Client: The target is a bacterial nucleotidyltransferase domain-containing protein: MALEAPIDIDPRDWADVLRILREQMPGLEVWAFGSHARRAAKPYSDLDLALRTRQPLTLAQLASITDAFETSDLSIRVDVVDWAATSEAFRRIIERDRVVVQAAA

The starting nanobody is: QVQLVESGGGLVQAGGSLRLSCAASGRLPSNPMFGWFRQAPGKEREFVAVVNWETGSTDYAHSVKGRFTISRDNAKNTVYLQMNSLKPEDTAVYYCAVSFITDGGPVRLYWGQGTQVTVSS

Predicted complex (target, then binder):
């Protein structure tokens, strides 16, 4: 268990993010990118997560993970990107700033 | 920006049929996924059916497979759920949902208001 977040995030929010990812996307590599990963987040900046999927998420999977974030005690909103469904151009943007927040298993 | 309006719910006897409609308004980006979910009182919302708008590919929850059919009408920006051989356990509020990728890459998921389906024994 990481004692400090590898990104710019409130420690309480970090704990909830890790729990949700472990529950919803066990074993899936997940990257943070954008302002939190660059340590340039402003108050209430959205957390951007890239889910390193091999196949596009199903609608059921999307509903489950978005509901988990929406119903949590997070102080910030979380945007998810489905890597398998993302353009090459946007993948390059993600890769530029990426920080691994959940390792593949 | 996208709005979903469900219709077609109501009261029906077991063994009967209903057809739900979900009309989408607003701009639909490329490759949306449309689906139906349902929520019975005191239960979590559960997946029912999905159609990929671009490909027409469908999938169903095991509990409804063979009884329910999802379809789309491109001209009306509408998806349908044909529900046959209805059972009392199908009683729920049915929600339409759409997911799509925004210009910035994040996935968005929008929900309709829900329509009540009640199946009497």
């Amino acid at each position: 268990m990481a004692l400090e977040a590898p990104i710019d995030i409130d420690p309480r929010d970090w704990a909830d993010v890790l729990r949700i990812l472990r529950e919803q996307m066990p074993g899936l590599e997940v990257w943070a990118f954008g302002s939190h990963a660059r340590r340039a987040a402003k108050p209430y900046s959205d957390l951007d997560l890239a889910l390193r999927t091999r196949q596009p998420l199903t609608l059921a999977q999307l509903a489950s993970i978005t509901d988990a974030f929406e119903t949590s005690d997070l102080s910030i909103r979380v945007d998810v990107v489905d890597w398998a469904a993302t353009s090459e151009a946007f993948r390059r943007i993600i890769e530029r700033d990426r920080v691994v927040v959940q390792a593949a298993a | 920006q996208v709005q979903l309006v469900e219709s077609g719910g109501g009261l029906v006897q077991a063994g009967g049929s209903l057809r739900l409609s979900c009309a989408a308004s607003g701009r639909l980006p490329s490759n949306p996924m449309f689906g139906w979910f349902r929520q019975a009182p005191g239960k979590e919302r559960e997946f029912v059916a999905v159609v990929n708008w671009e490909t027409g590919s469908t999938d169903y929850a095991h509990s409804v497979k063979g009884r329910f059919t999802i379809s789309r009408d491109n001209a009306k920006n509408t998806v349908y759920l044909q529900m046959n051989s209805l059972k009392p356990e199908d009683t729920a509020v049915y929600y339409c949902a759409v997911s799509f990728i925004t210009d910035g890459g994040p996935v968005r998921l929008y929900w309709g208001q829900g329509t009540q389906v009640t199946v009497s024994s």

Consultant: The structures and binding effects discussed here, however plausible, are predictions rather than measurements.

Client: Numbering each chain sequentially, does mutating the binder's glycine 105 to tyrosine, valine 107 to phenylalanine and arginine 108 to histidine, all in CDR3, favour or disfavour predicted binding?

Consultant: Gly105 grazes the target, Val107 rests on its Leu62 and pairs backbones with its Val80, and Arg108 salt-bridges its Asp79. The mutations are predicted to disfavour binding strongly. No reliable pose emerges; crowding or loss of the positive charge could be responsible.

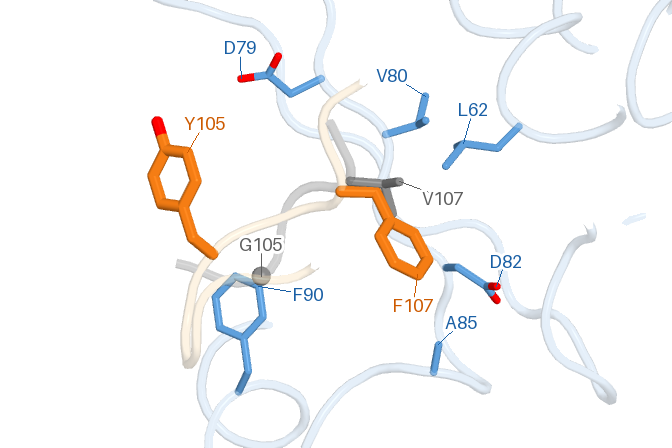
Valine 107 to phenylalanine and glycine 105 to tyrosine, old side chains gray and new orange, with target Leu62, Val80 and Phe90 in blue. The close-ups each come from a single predicted structure, whose polar contacts are dashed; the text goes by what most predictions agree on, which may be fewer bonds.

Client: Is a candidate with methionine 33 to tyrosine, proline 106 to lysine and leucine 109 to glutamine predicted to bind better or worse?

Consultant: Met33, in CDR1, brushes target Leu59; in CDR3, Pro106 lies against target Asp79 and Val81, and Leu109 against Ala63. Predicted binding is far worse than the start's. The placement is uncertain, but polar replacements may spoil nonpolar packing.

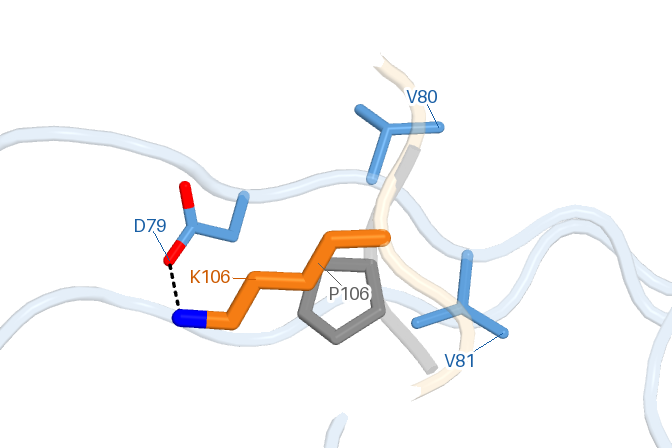
Proline 106 to lysine, with target Asp79, Val80 and Val81.

Client: Are isoleucine 101 to valine, glycine 104 to tyrosine and valine 107 to alanine expected to make a better or worse binder?

Consultant: These CDR3 residues meet target Ala85, Phe90 (faintly) and Leu62, respectively. A much worse binder is predicted. Those contacts persist, and binder Asp103 gains a backbone hydrogen bond to target Ser87, so the contacts don't explain the drop.

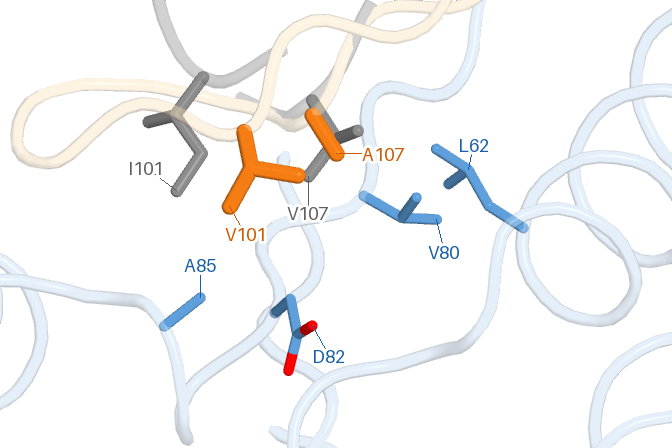
Valine 107 to alanine and isoleucine 101 to valine, with target Leu62, Val80 and Ala85.

Client: Is it true that proline 106 to leucine and leucine 109 to asparagine leave modelled binding unaffected?

Consultant: Pro106 touches target Asp79 and Val81, and Leu109 covers Ala63 on a target helix. No, predicted binding drops sharply, with no dependable pose. Asparagine may suit that nonpolar spot poorly, though its effect isn't isolated.

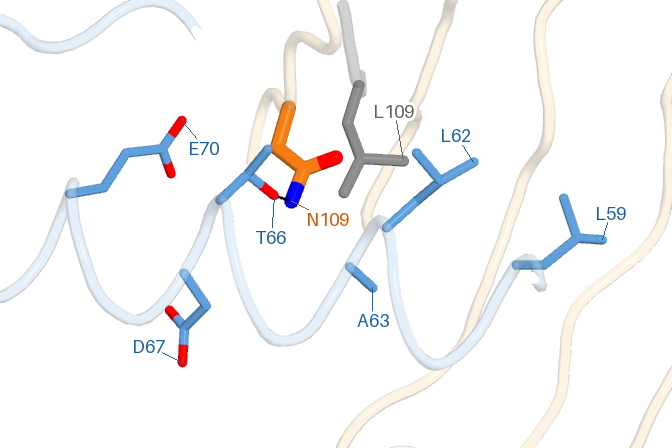
Leucine 109 to asparagine, with target Leu62, Ala63 and Thr66.

Client: Do glycine 104 to serine and proline 106 to tyrosine favour or disfavour computed binding?

Consultant: Gly104 skims target Phe90, while Pro106 sits on Asp79 and Val81. The pair favours predicted binding, making this candidate the current lead. Ser104 still only skims, but Tyr106 also reaches the target's Phe33, Asp48 and Phe90, hydrogen-bonding to Asp48. Its ring probably fills space that proline leaves empty.

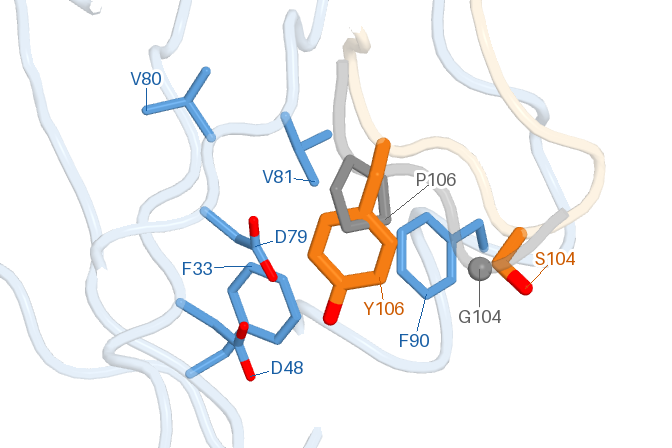
Proline 106 to tyrosine and glycine 104 to serine, with target Phe33, Asp48 and Phe90.

Client: Is a candidate with threonine 55 to serine, aspartate 103 to alanine and tyrosine 106 to phenylalanine expected to bind better or worse than the current lead?

Consultant: Thr55, in CDR2, and Asp103 have no lasting target contact; Tyr106 makes that hydrogen bond to target Asp48. Better, by prediction, so all three carry forward. Phe106 keeps the same packing, suggesting the hydroxyl is dispensable. Removing a negative charge from a loop that binds near target aspartates might also help.

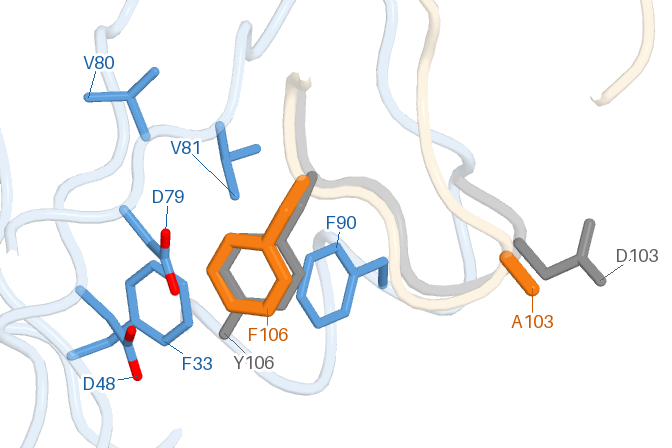
Tyrosine 106 to phenylalanine and aspartate 103 to alanine, with target Phe33, Asp48 and Phe90.

Client: Are alanine 103 to aspartate, serine 104 to threonine and phenylalanine 106 to alanine predicted to give a better or worse binder?

Consultant: Ala103 has no steady partner, Ser104 grazes target Phe90, and Phe106 spans the target patch around Phe33, Val81 and Phe90. A far worse binder is expected. Ala106 retains only target Asp79, so losing the ring is the likeliest cause.

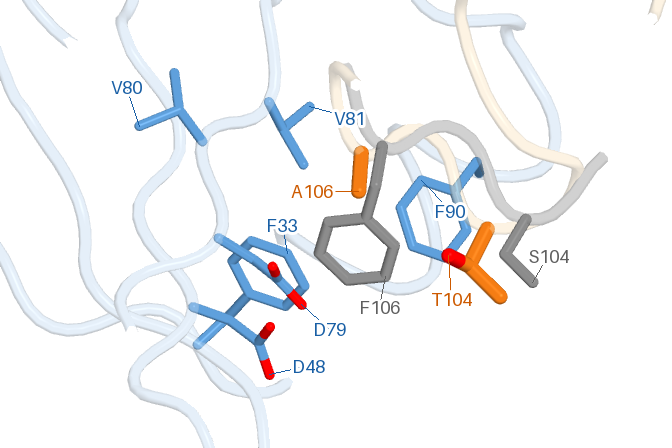
Phenylalanine 106 to alanine and serine 104 to threonine, with target Phe33, Asp79 and Phe90.

Client: Is predicted binding unaffected by valine 50 to proline, isoleucine 101 to arginine and glycine 105 to leucine?

Consultant: Val50, in CDR2, presses on target Leu59, Ile101 has no stable contact in the current lead, and Gly105 brushes target Val81, Thr86 and Phe90. No, computed binding falls steeply. Arg101 hydrogen-bonds to target Ala85's backbone and Leu105 meets Phe90, but Pro50 loses Leu59, which binder Phe47 now touches. Proline may distort its strand, outweighing the gains.

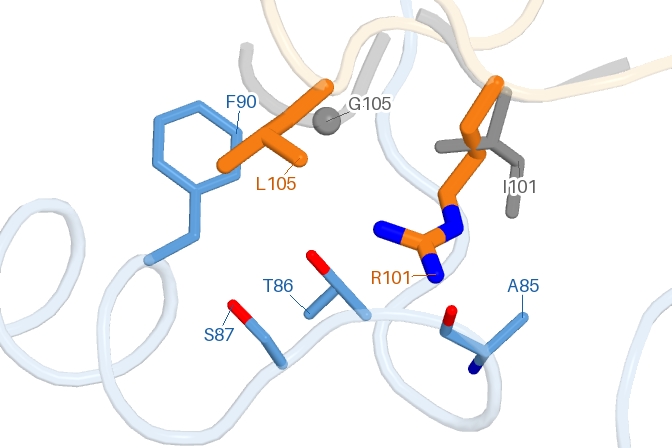
Glycine 105 to leucine and isoleucine 101 to arginine, with target Ala85 and Phe90.

Client: Are serine 104 to aspartate and leucine 109 to proline expected to favour or disfavour binding?

Consultant: Ser104 lightly touches target Phe90, and Leu109 rests on Ala63. The mutations heavily disfavour modelled binding, leaving no convincing pose. Proline could bend CDR3 out of shape, and aspartate adds charge near an acidic surface.

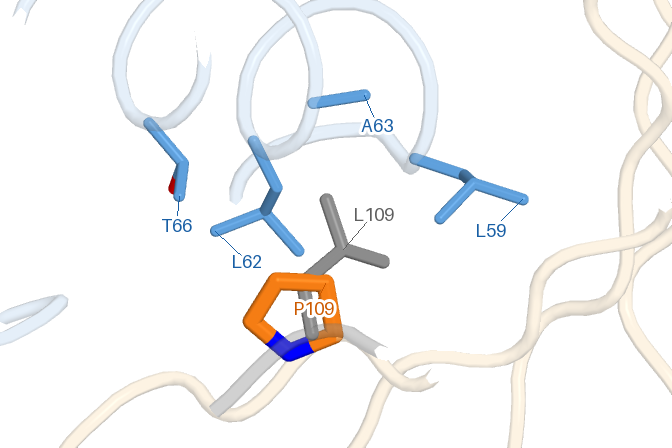
Leucine 109 to proline, with target Leu62, Ala63 and Thr66.

Client: Would a candidate with serine 99 to aspartate, phenylalanine 106 to alanine and leucine 109 to isoleucine be expected to bind better or worse?

Consultant: Ser99, in CDR3, skims target Leu59 and Leu62, Phe106 covers the aromatic patch, and Leu109 meets target Ala63. Predicted binding is much worse than the current lead's. Without a trustworthy pose, I can only suspect the missing ring and a charge beside leucines.

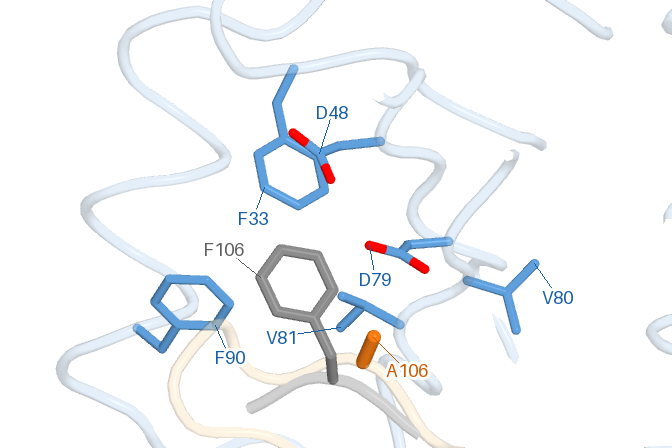
Phenylalanine 106 to alanine, with target Phe33, Val81 and Phe90.

Client: Is the binder modelled as better or worse with methionine 33 to isoleucine, serine 104 to methionine and phenylalanine 106 to glutamate?

Consultant: Met33 grazes target Leu57, Leu59 and Leu62, Ser104 grazes Phe90, and Phe106's partners include target Asp48 and Asp79. It is predicted to be a far worse binder, with no settled placement. Those aspartates would plausibly repel glutamate.

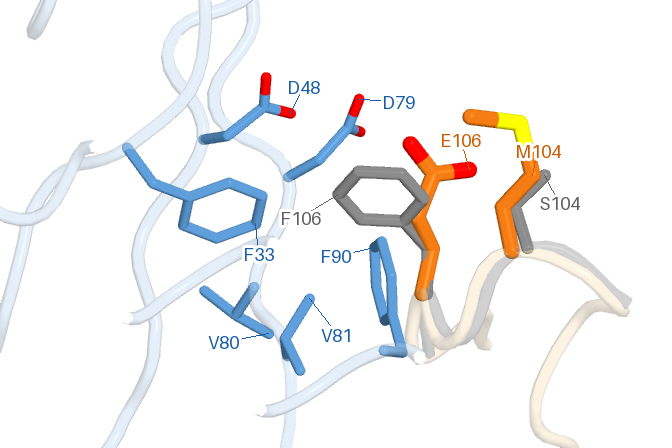
Phenylalanine 106 to glutamate and serine 104 to methionine, with target Asp48, Asp79 and Phe90.

Client: Does computed binding stay the same with serine 104 to threonine, glycine 105 to aspartate and phenylalanine 106 to proline?

Consultant: All three border target Phe90, though only Phe106 packs firmly. No, expected binding drops greatly, and the pose is unresolved. Losing the aromatic ring while stiffening the loop probably spoils the fit.

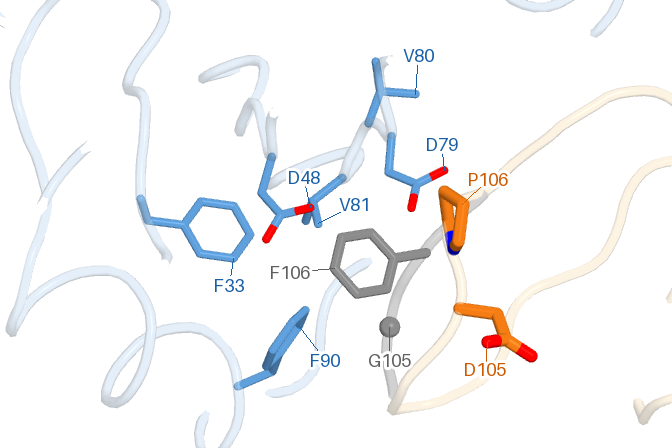
Phenylalanine 106 to proline and glycine 105 to aspartate, overlaid on the earlier design's pose, with target Phe33, Val81 and Phe90.

Client: Do methionine 33 to arginine, valine 107 to alanine and leucine 109 to isoleucine favour or disfavour modelled binding?

Consultant: Met33 brushes the target's leucines, Val107 contacts its Leu62 and Val80, and Leu109 its Ala63. The mutations favour predicted binding, and this becomes the current lead. Arg33 hydrogen-bonds to target Leu57's backbone, Ile109 adds target Thr66, and Gly105's backbone bonds to target Thr86. Ala107 keeps Leu62 and the backbone bond to Val80. The added contacts may explain the gain, but Ala107 and Ile109 each also appear in a losing candidate, and no mutation can be credited alone.

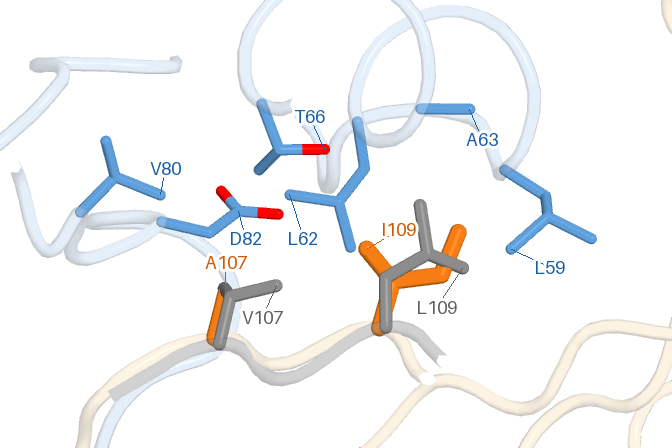
Valine 107 to alanine and leucine 109 to isoleucine, with target Leu62, Ala63, Thr66 and Val80.

Client: With glycine 35 to proline, serine 99 to leucine and phenylalanine 106 to leucine, is the nanobody predicted to bind better or worse?

Consultant: Gly35, in CDR1, and Ser99 just reach target Leu59, while Phe106 occupies the aromatic patch. Far worse than the current lead, the predictions say, with no reliable pose. Leucine may substitute poorly for a flat ring, or proline may disturb the fold.

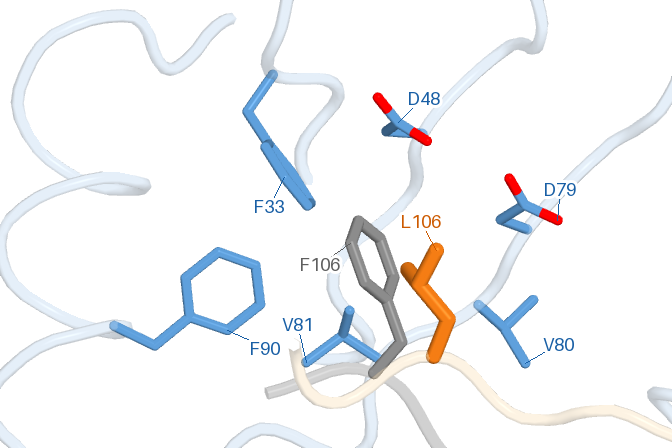
Phenylalanine 106 to leucine, with target Phe33, Val81 and Phe90.

Client: Are arginine 33 to lysine, valine 50 to leucine and phenylalanine 106 to serine expected to make a better or worse binder?

Consultant: Arg33 bonds to target Leu57, Val50 touches Leu59, and Phe106 covers its patch. A much worse binder is predicted. Leu50 keeps its contact, but Lys33 only grazes Leu57, and Ser106 trades the ring's packing for a hydrogen bond to target Asp79, probably a poor exchange. Binder Arg45 also loses its salt bridge to target Asp67, and Gly105 its bond to Thr86.

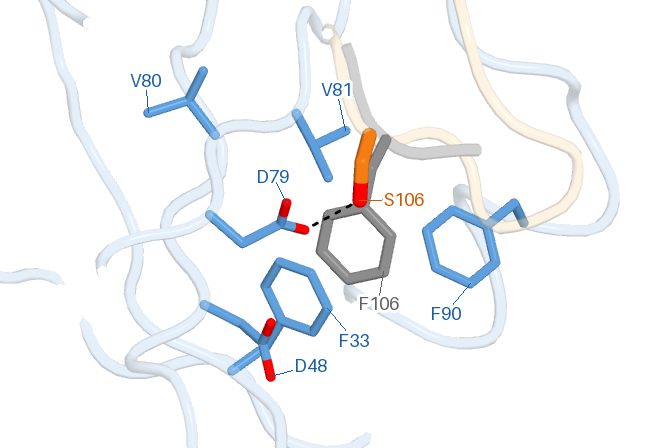
Phenylalanine 106 to serine, with target Phe33, Asp79 and Phe90.

Client: Is it true that serine 104 to glutamine and glycine 105 to aspartate leave computed binding unchanged?

Consultant: Ser104 skims target Phe90, and Gly105's backbone bonds to Thr86. No, predicted binding drops. Gln104 still skims, and Asp105 lies against target Thr86 and Phe90 and hydrogen-bonds to Ser87, but binder Phe106 loses Phe90. The aspartate may be displacing a more useful contact.

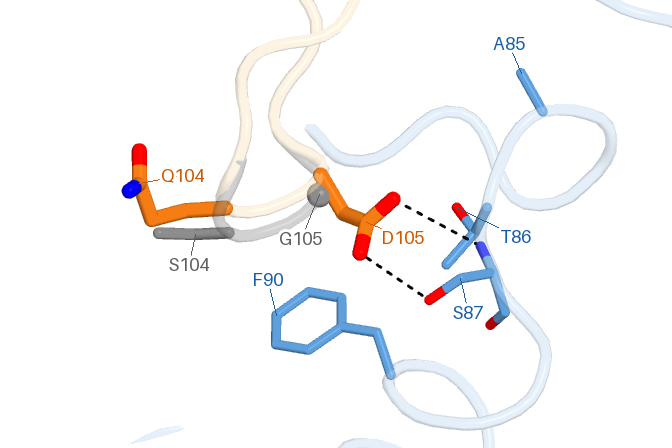
Glycine 105 to aspartate and serine 104 to glutamine, with target Thr86, Ser87 and Phe90.

Client: Do arginine 33 to glutamate, phenylalanine 34 to tyrosine and glycine 105 to aspartate favour or disfavour predicted binding?

Consultant: Arg33 and Gly105 bond to target Leu57 and Thr86, respectively, and Phe34, in CDR1, brushes Leu59. The set strongly disfavours computed binding. Glu33 bonds to target Leu59's backbone instead, Tyr34 adds no contact, and Asp105 again bonds to Ser87. Binder Ile109 shifts from target Thr66 to Leu59 and Leu62. Extra negative charge may suit this aspartate-bearing site badly.

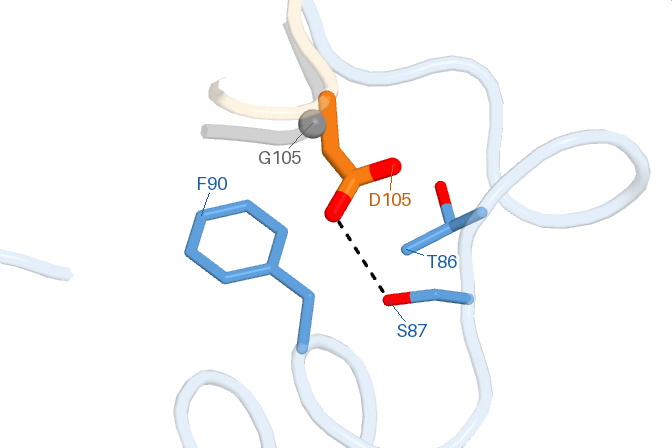
Glycine 105 to aspartate, with target Thr86, Ser87 and Phe90.

Client: Is a candidate with arginine 33 to isoleucine, glycine 105 to methionine and alanine 107 to glycine expected to bind better or worse?

Consultant: Arg33, Gly105 and Ala107 hydrogen-bond to target Leu57, Thr86 and Val80, respectively, and Ala107 also touches Leu62. Modelled binding is far worse than the current lead's, with no dependable pose. Isoleucine's side chain cannot hydrogen-bond, and relocating the loop's glycine may change its shape.

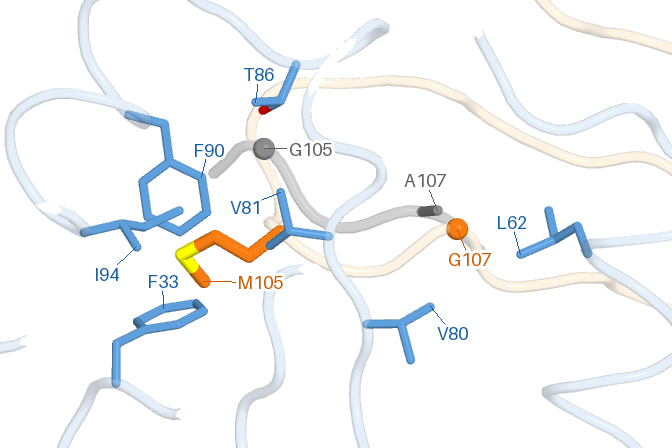
Alanine 107 to glycine and glycine 105 to methionine, overlaid on the earlier design's pose, with target Leu62, Val80 and Thr86.

Client: Which design comes out best overall?

Consultant: The candidate carrying Arg33, Ser55, Ala103, Ser104, Phe106, Ala107 and Ile109. It is predicted to bind far better than the start, with a confidently modelled interface: QVQLVESGGGLVQAGGSLRLSCAASGRLPSNPRFGWFRQAPGKEREFVAVVNWESGSTDYAHSVKGRFTISRDNAKNTVYLQMNSLKPEDTAVYYCAVSFITASGFARIYWGQGTQVTVSS

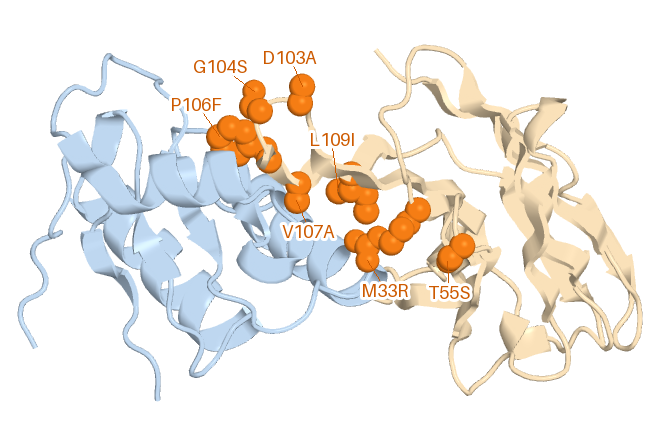
The whole final complex, target pale blue and binder pale orange, with side chains that differ from the start as orange spheres.

Client: What does this target want from a binder?

Consultant: The predictions favour an aromatic ring at binder position 106, against the target's Phe33, Asp48, Asp79, Val81 and Phe90. Around it, they favour glycine at 105, a small nonpolar residue at 107 pairing backbones with target Val80, arginine at 108 opposite Asp79, and isoleucine or leucine at 109 on Ala63. Binder Ile101 rests on target Ala85.

The target helix bearing Leu59, Ala60 and Ala63 takes nonpolar cover from binder Val50 and framework Phe37, Phe47 and Trp111. Binder Arg33 and Arg45 add polar links to target Leu57 and Asp67.

The predictions argue against losing the ring at 106, adding a side chain at 105, making 109 polar, or introducing prolines or acidic residues at the interface. Because the mutations come in groups, each of these preferences remains an inference.